# Substitutions in a nanobody against a bacterial methyltransferase

Target, a bacterial methyltransferase: MTKAEIILWSKLKGKQLNGLKFRRQYGINNYVVDFYCPELRLAIEVDGDVHSYNSRINYDKQRQRDIEALGIKVLRYTNNDVIKNLEGVLNDIITTTSHSPPSQGGDKRKGK

Starting nanobody, numbered sequentially along its chain: QVQLQESGGGLVQAGGSLRLSCAASGRTFSSYYMGWFRQAPGKEREFVTAINGGGVFTNYADSVKGRFTISRDNAKNTAYLQMNSLKPEDTAVYYCAGSRGYYYYIAEFYDYWGQGTQVTVSS

All structures here are generated by a model, and all effects on binding are predicted from them rather than measured.

## Phe57 to His, Tyr102 to Arg, Ile106 to Leu

Q: What do the binder substitutions Phe57 to His, Tyr102 to Arg and Ile106 to Leu mean for target engagement?

A: Weaker engagement is predicted, so the starting design remains the running best. There, Phe57 in CDR2 lies against target Tyr77, Asp81, Asn85, Gly88, Val89 and Asp92. In CDR3, Tyr102 meets target Gln64 and Val74, and Ile106 meets target Tyr53. The mutant cannot be placed reliably, so its contacts are unknown and no single substitution takes the blame.

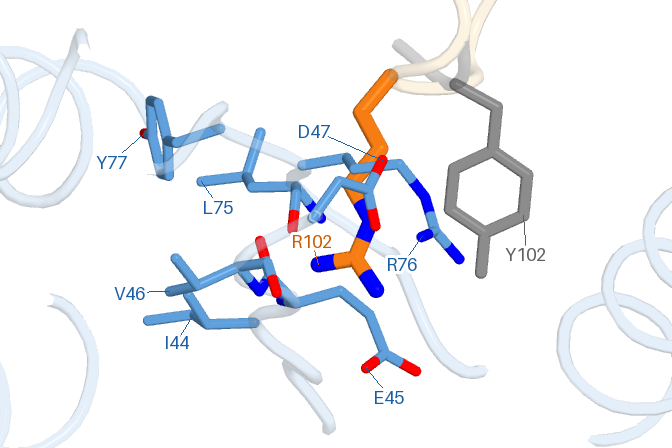
Tyr102 to Arg, overlaid on the earlier pose, with the old side chain gray, the new one orange, and target residues including Asp47, Leu75 and Arg76 blue. Only one of the repeated predictions is pictured each time, with dashes for its possible hydrogen bonds; some don't hold up in repeat predictions, and the text doesn't count them.

## Val56 to Ser

Q: Can I order Val56 to Ser without worrying about losing binding?

A: Yes, predicted binding holds about steady, and the running best is unchanged. Val56 rests on target Gly88, whereas serine only grazes target Gly88, Asn91 and Asp92. Binder Tyr103 also loses contact with target Tyr53. Neither contact seems essential.

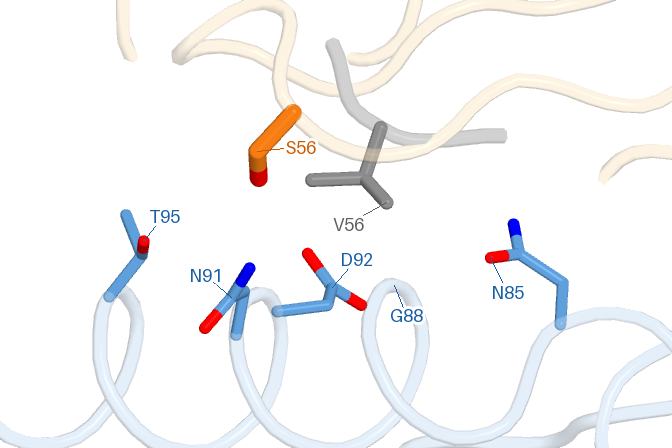
Val56 to Ser beside target Gly88, Asn91 and Asp92.

## Gly54 to Lys, Phe57 to Met, Tyr104 to Lys

Q: Is this binder improved by Gly54 to Lys, Phe57 to Met and Tyr104 to Lys?

A: It appears not; predicted binding worsens, and the mutant is dropped. Gly54 has no stable contact to lose, but the mutant removes both the Phe57 ring and the Tyr104 ring, which sits on target Thr78. Losing two aromatic surfaces while adding two positive charges may be the cause, though the new pose is too uncertain to tell.

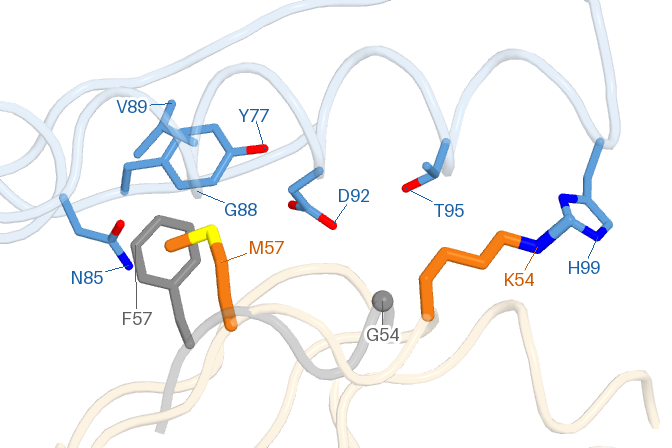
Phe57 to Met and Gly54 to Lys, with target Tyr77, Val89, Asp92 and Thr95.

## Phe57 to Val, Tyr102 to Phe, Phe109 to Leu

Q: Which bin fits Phe57 to Val, Tyr102 to Phe and Phe109 to Leu: stronger binder, weaker binder, or no change?

A: Weaker binder, by prediction, so the starting design stays. Phe109 covers target Ile57, Asp60 and Lys61. Leucine there and valine at binder position 57 remain hydrophobic but offer less surface, while position 102 loses only a hydroxyl. Poorer packing is plausible, but there is no dependable pose to confirm it.

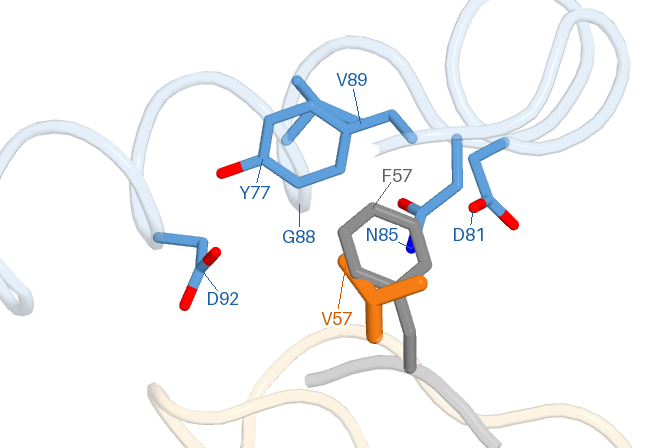
Phe57 to Val among target Tyr77, Asp81, Gly88 and Val89.

## Val56 to Tyr, Phe57 to Met, Tyr105 to Phe

Q: What consequence do you predict for target engagement from Val56 to Tyr, Phe57 to Met and Tyr105 to Phe?

A: Essentially no change is predicted, and the running best stands. Tyr56 reaches target Asn91, Asp92 and Thr95, hydrogen bonding to the last. Flexible, nonpolar Met57 still touches target Tyr77, Asp81, Gly88 and Val89. However, Phe105 gives up the tyrosine's contacts with target Val50 and Tyr53, and binder Tyr103 loses its hydrogen bond and packing with target Arg76. Gains and losses may cancel.

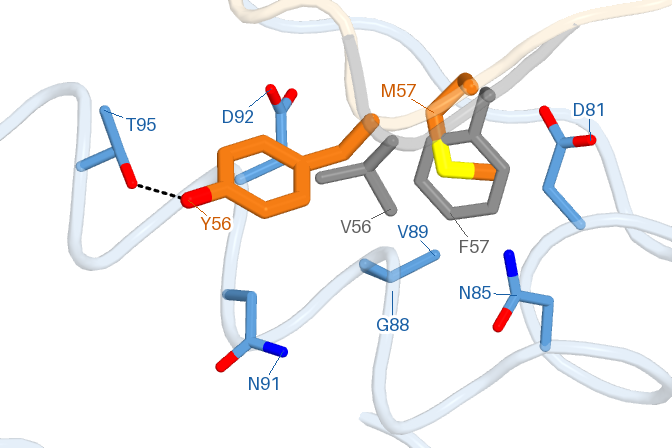
Phe57 to Met and Val56 to Tyr, with target Gly88, Val89, Asn91 and Thr95.

## Thr58 to Ser, Asn59 to Ser, Ile106 to Val

Q: Can I order Thr58 to Ser, Asn59 to Ser and Ile106 to Val without sacrificing binding?

A: Yes, binding is predicted to improve, and this mutant becomes the running best. Neither Thr58 nor Asn59 has a lasting contact. Now the Ser58 backbone hydrogen bonds to target Asn85, and Ser59 bonds to target Asp81, suggesting that small polar residues fit this helical surface. Val106 leaves target Tyr53 and just brushes target Ile57.

Elsewhere, binder Tyr103 trades contact with target Tyr53 for a hydrogen bond to target Asp47, and binder Tyr104 meets target Tyr77. Binder Lys65 approaches target Lys84, a possible repulsion. The substitutions' separate contributions are unresolved.

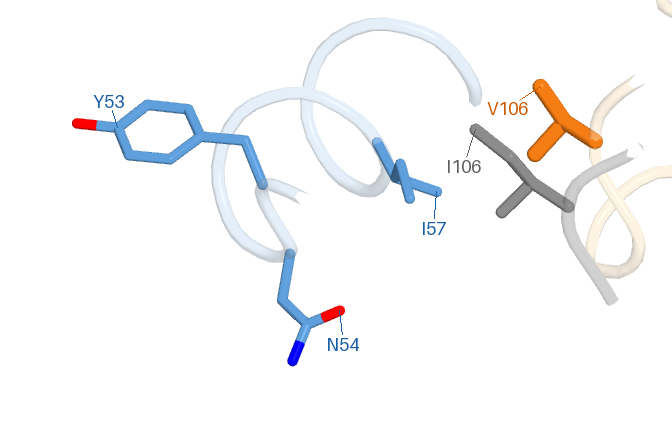
Ile106 to Val near target Tyr53, Asn54 and Ile57.

## Phe57 to Lys, Tyr105 to Ser, Phe109 to Ile

Q: Do Phe57 to Lys, Tyr105 to Ser and Phe109 to Ile improve this binder?

A: It appears not; computed binding is far worse, and none is kept. In the running best, Tyr105 hydrogen bonds to target Asp47 and touches target Thr78, while Phe109 lies along target Asp60, Lys61 and Gln64. The mutant removes both rings and puts a charge where Phe57 meets target Tyr77 and Val89. Any of these could matter, and no reliable pose emerges.

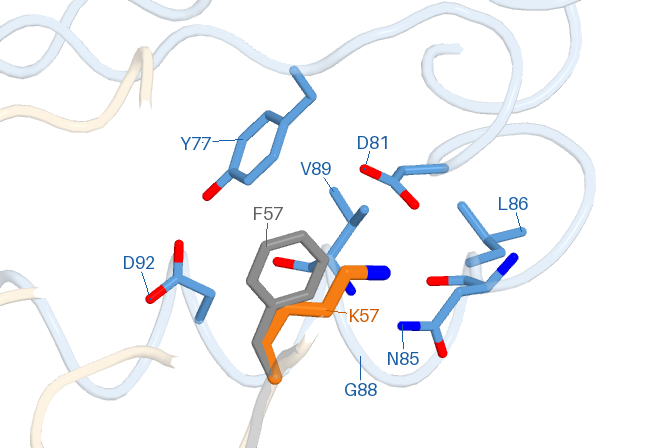
Phe57 to Lys, overlaid on the earlier pose, with target Tyr77, Asp81, Val89 and Asp92.

## Ser58 to Thr, Ser59 to Asn, Ala107 to Pro

Q: Where does the mutant with Ser58 to Thr, Ser59 to Asn and Ala107 to Pro belong: stronger binder, weaker binder, or no change?

A: It is modelled as a weaker binder, so the serines stay. The hydrogen bonds to target Asn85 and Asp81 vanish, and neither alanine nor proline at binder position 107 holds a contact. The pose shifts: binder Tyr33 switches its hydrogen bond from target Asp92 to the backbone of target Arg76, and binder Tyr103 releases target Asp47. This fits a useful role for the serines, although proline may also constrain CDR3.

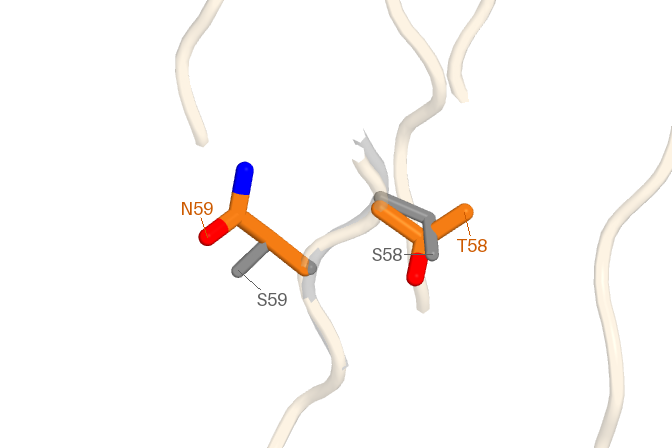
Ser59 to Asn and Ser58 to Thr, with the old binder overlaid on the new pose and no target residue near enough to draw.

## Gly54 to Ala

Q: What does Gly54 to Ala do to target engagement?

A: Stronger engagement is predicted, and Ala54 joins the running best. Glycine makes no consistent contact, but alanine's methyl group reaches target Thr95. Binder Lys65 also no longer sits close to target Lys84. The gain may come from the added packing, reduced repulsion or a less flexible CDR2.

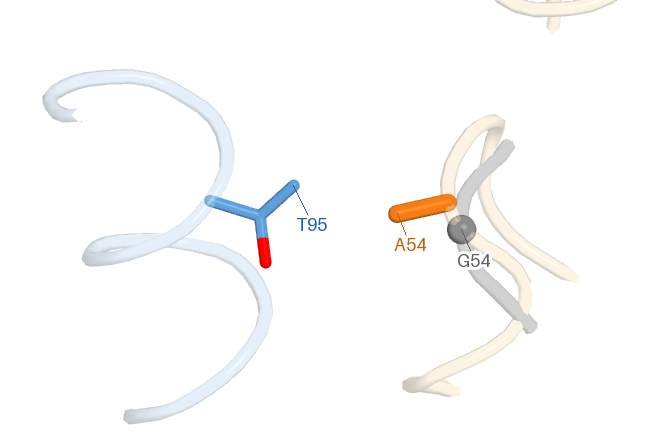
Gly54 to Ala beside target Thr95.

## Phe57 to Arg

Q: Can I order Phe57 to Arg and expect to keep binding?

A: No, predicted binding drops sharply, and Phe57 stays. Its ring lies against target Tyr77, Asp81, Gly88, Val89 and Asp92, whereas the arginine mutant has no trustworthy placement. Despite the two aspartates, this patch seems to need a nonpolar surface more than a positive charge, which also fits methionine being tolerated in one earlier combination.

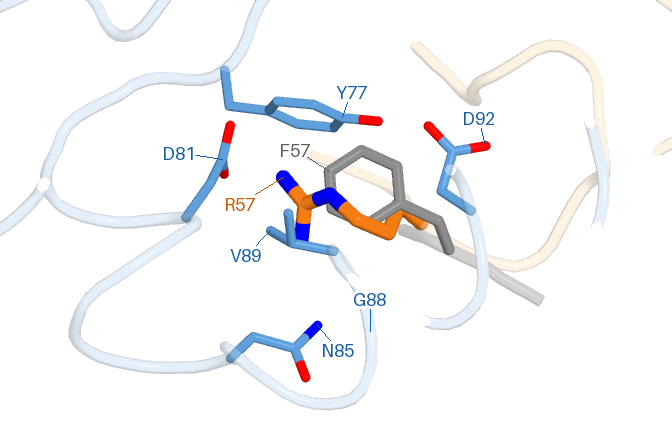
Phe57 to Arg among target Tyr77, Asp81, Val89 and Asp92.

## Ala54 to Ser, Ser59 to Asp, Tyr102 to His

Q: Is the binder better with Ala54 to Ser, Ser59 to Asp and Tyr102 to His?

A: It appears not; modelled binding worsens greatly, and the mutant is set aside. In the running best, Ala54 touches target Thr95, Ser59 bonds to target Asp81, and Tyr102 rests on target Val74 and Leu75. Asp59 could repel target Asp81, and the other substitutions make packing residues more polar. With the pose uncertain, these remain inferences.

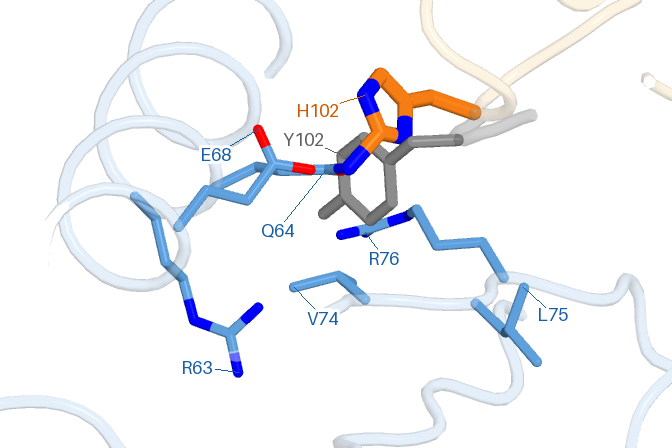
Tyr102 to His near target Gln64, Val74, Leu75 and Arg76.

## Tyr33 to Leu, Ser58 to Thr, Ser59 to Asn

Q: How would you sort Tyr33 to Leu, Ser58 to Thr and Ser59 to Asn: stronger binder, weaker binder, or no change?

A: A much weaker binder is predicted, leaving the running best in place. Leucine in CDR1 cannot replace the hydrogen bond from Tyr33 to target Asp92. Thr58 loses the backbone bond to target Asn85, although Asn59 keeps a bond to target Asp81 this time. Binder Tyr104 also loses its hold on target Tyr77 and the backbone of target Thr78, so the cost may be spread across several loops.

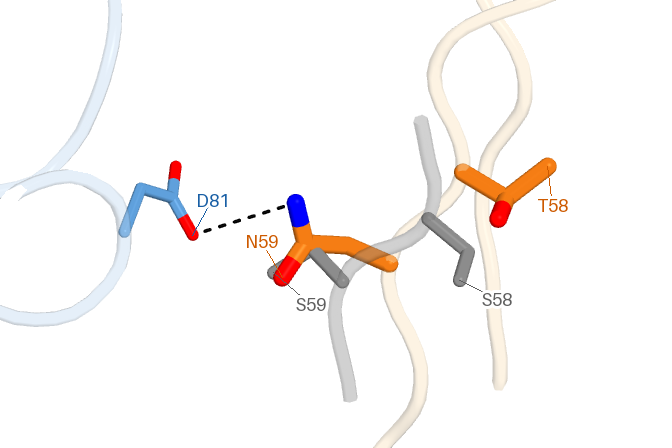
Ser59 to Asn and Ser58 to Thr, with target Asp81.

## Val56 to Ala, Tyr102 to Arg, Tyr103 to Thr

Q: How does target engagement respond to Val56 to Ala, Tyr102 to Arg and Tyr103 to Thr?

A: Far weaker engagement is expected, and nothing carries forward. Ala56 only skims target Asn91, where valine sits closely, while Arg102 preserves contact with target Val74 and Leu75. Thr103 still touches target Arg76 and bonds to target Gln64, but lacks the tyrosine's hydrogen bond and packing with target Asp60. Its shorter reach may contribute, as may hydrogen bonds lost by binder Ser58 and Tyr104.

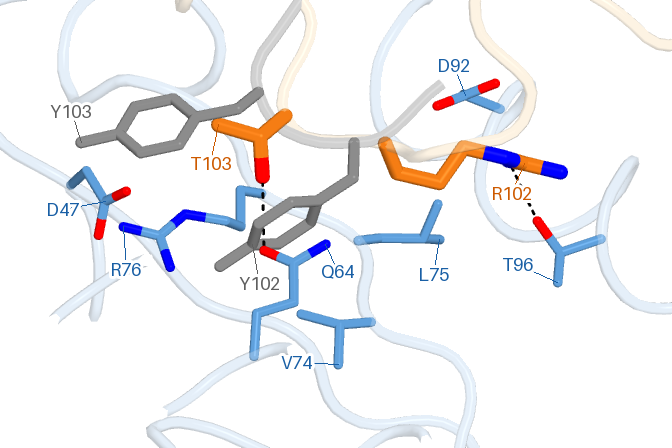
Tyr102 to Arg and Tyr103 to Thr, with target Gln64, Val74, Leu75 and Arg76.

## Asn52 to His

Q: Can I order Asn52 to His without risking binding?

A: No, computed binding falls steeply, so Asn52 is retained. Both residues touch and hydrogen bond to target Asp92. Binder Ser58 loses its backbone bond to target Asn85, while binder Tyr102 gains contact with target Lys73. The bulkier ring may disturb CDR2, but the contacts do not explain so large a drop.

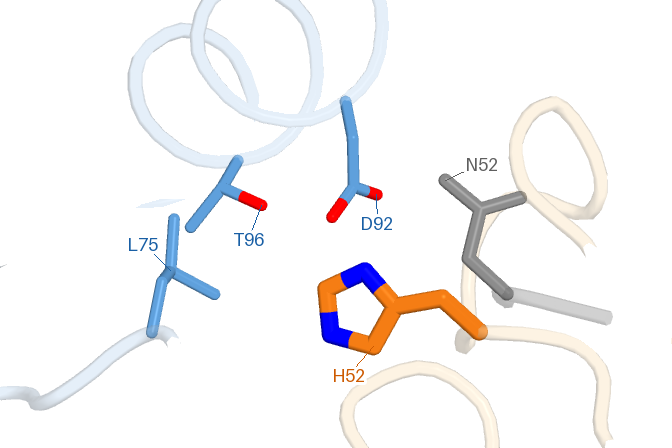
Asn52 to His near target Leu75, Asp92 and Thr96.

## Ser59 to Phe

Q: Is this binder improved by Ser59 to Phe?

A: It appears not; predicted binding is much worse, and Ser59 remains. Phenylalanine has no hydroxyl to bond with target Asp81 and hardly contacts it. Packing also disappears between binder Asn52 and target Asp92, binder Val56 and target Asn91, and binder Phe57 and target Tyr77. A large ring here probably keeps CDR2 from seating closely.

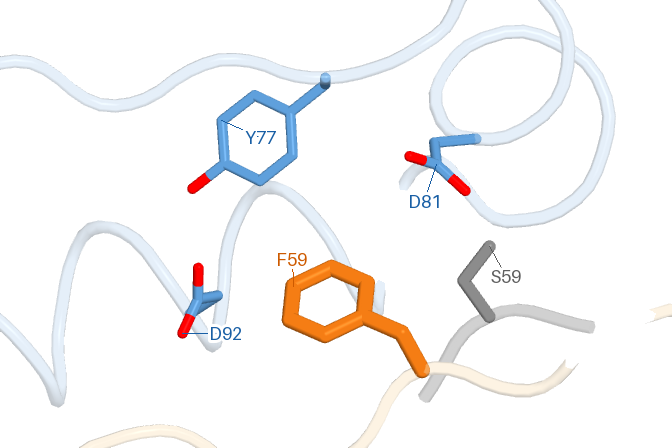
Ser59 to Phe, with target Tyr77, Asp81 and Asp92.

## Gly101 to Thr, Tyr102 to Val, Tyr105 to Asn

Q: Which bin takes Gly101 to Thr, Tyr102 to Val and Tyr105 to Asn: stronger binder, weaker binder, or no change?

A: A far stronger binder is predicted, and it becomes the running best. Thr101 lightly brushes target Lys61 and Gln64, where glycine has no stable contact. Tyr102 touches target Val74 and Leu75, whereas compact Val102 nestles against target Gln64, Val74 and Arg76, its backbone hydrogen bonding to that glutamine. Asn105 gives up the tyrosine's contacts with target Asp47 and Tyr53 and only grazes target Thr78.

Binder framework residue Asp62 gains a salt bridge to target Lys84, though binder Tyr33 loses its bond to target Asp92 and binder Ala54 leaves target Thr95. A better-seated CDR3 may outweigh the losses, but no substitution can be credited alone.

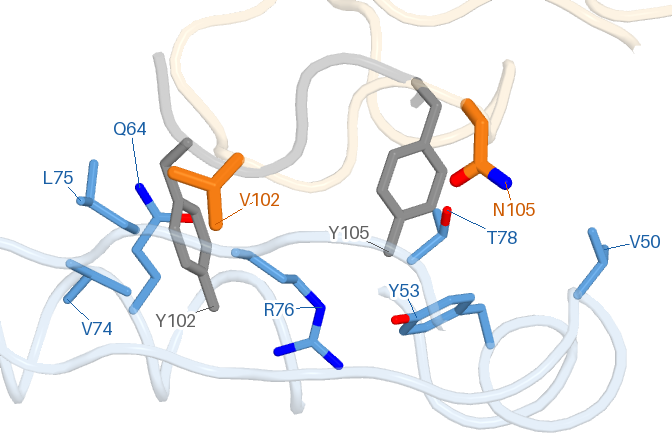
Tyr102 to Val and Tyr105 to Asn, with target Tyr53, Gln64, Val74, Arg76 and Thr78.

## Val102 to Asp, Tyr103 to Phe, Phe109 to Ile

Q: What follows for target engagement from Val102 to Asp, Tyr103 to Phe and Phe109 to Ile?

A: Much weaker engagement is predicted, and the mutant is not adopted. Aspartate brings charge to a position facing target Val74. Phe103 lacks the hydroxyl that likely makes the hydrogen bond to target Arg76, and Ile109 removes the ring covering target Ile57, Asp60 and Lys61. Each could hurt, but the mutant's position on the target is unresolved.

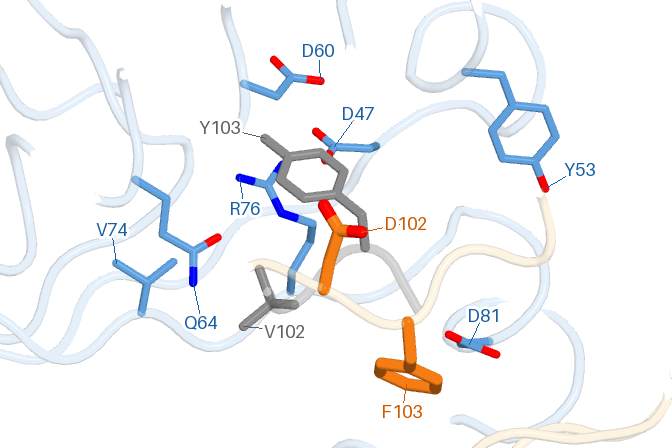
Tyr103 to Phe and Val102 to Asp, with target Asp60, Gln64, Val74 and Arg76.

## The overall best design and what the target favors

Overall best design: QVQLQESGGGLVQAGGSLRLSCAASGRTFSSYYMGWFRQAPGKEREFVTAINGAGVFSSYADSVKGRFTISRDNAKNTAYLQMNSLKPEDTAVYYCAGSRTVYYNVAEFYDYWGQGTQVTVSS

It carries Gly54 to Ala, Thr58 to Ser, Asn59 to Ser, Gly101 to Thr, Tyr102 to Val, Tyr105 to Asn and Ile106 to Val. Its interface is modelled with confidence, and its predicted binding is far better than the starting design's.

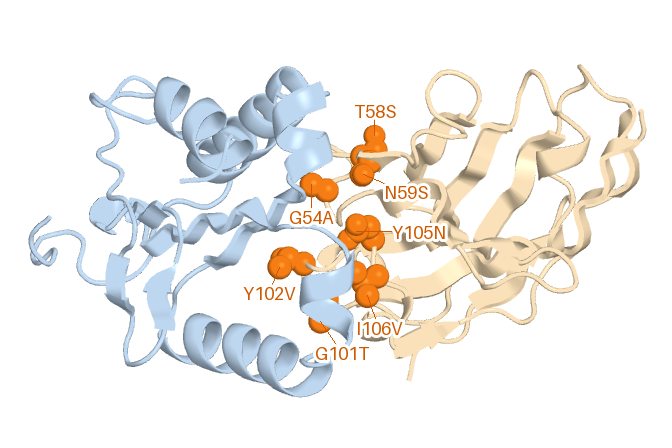
The final complex, with the target pale blue, the binder pale orange and side chains that differ from the start as orange spheres.

In CDR2, the predictions favor a broad nonpolar side chain, Phe57, against target Tyr77, Gly88 and Val89. Around it they favor modest sizes: Asn52 bonding to target Asp92, Ser59 bonding to target Asp81, and alanine over glycine at binder position 54. Position 56 appears more forgiving.

In CDR3, they favor a combination with compact Val102 against target Gln64 and Val74, alongside retained aromatics: Tyr103 at target Asp60 and Arg76, Tyr104 at target Tyr77, Thr78 and Asp81, and Phe109 at target Ile57, Asp60 and Lys61. A ring at binder position 105 is dispensable in this setting. Binder Asp62 and Asp111 form salt bridges with target Lys84 and Lys61, respectively, though neither is tested by substitution.

The predictions argue most directly against arginine at binder position 57, histidine at 52 and phenylalanine at 59. They also disfavor every tested combination that replaces binder Tyr33, Tyr103, Tyr104 or Phe109, so those rings are best kept.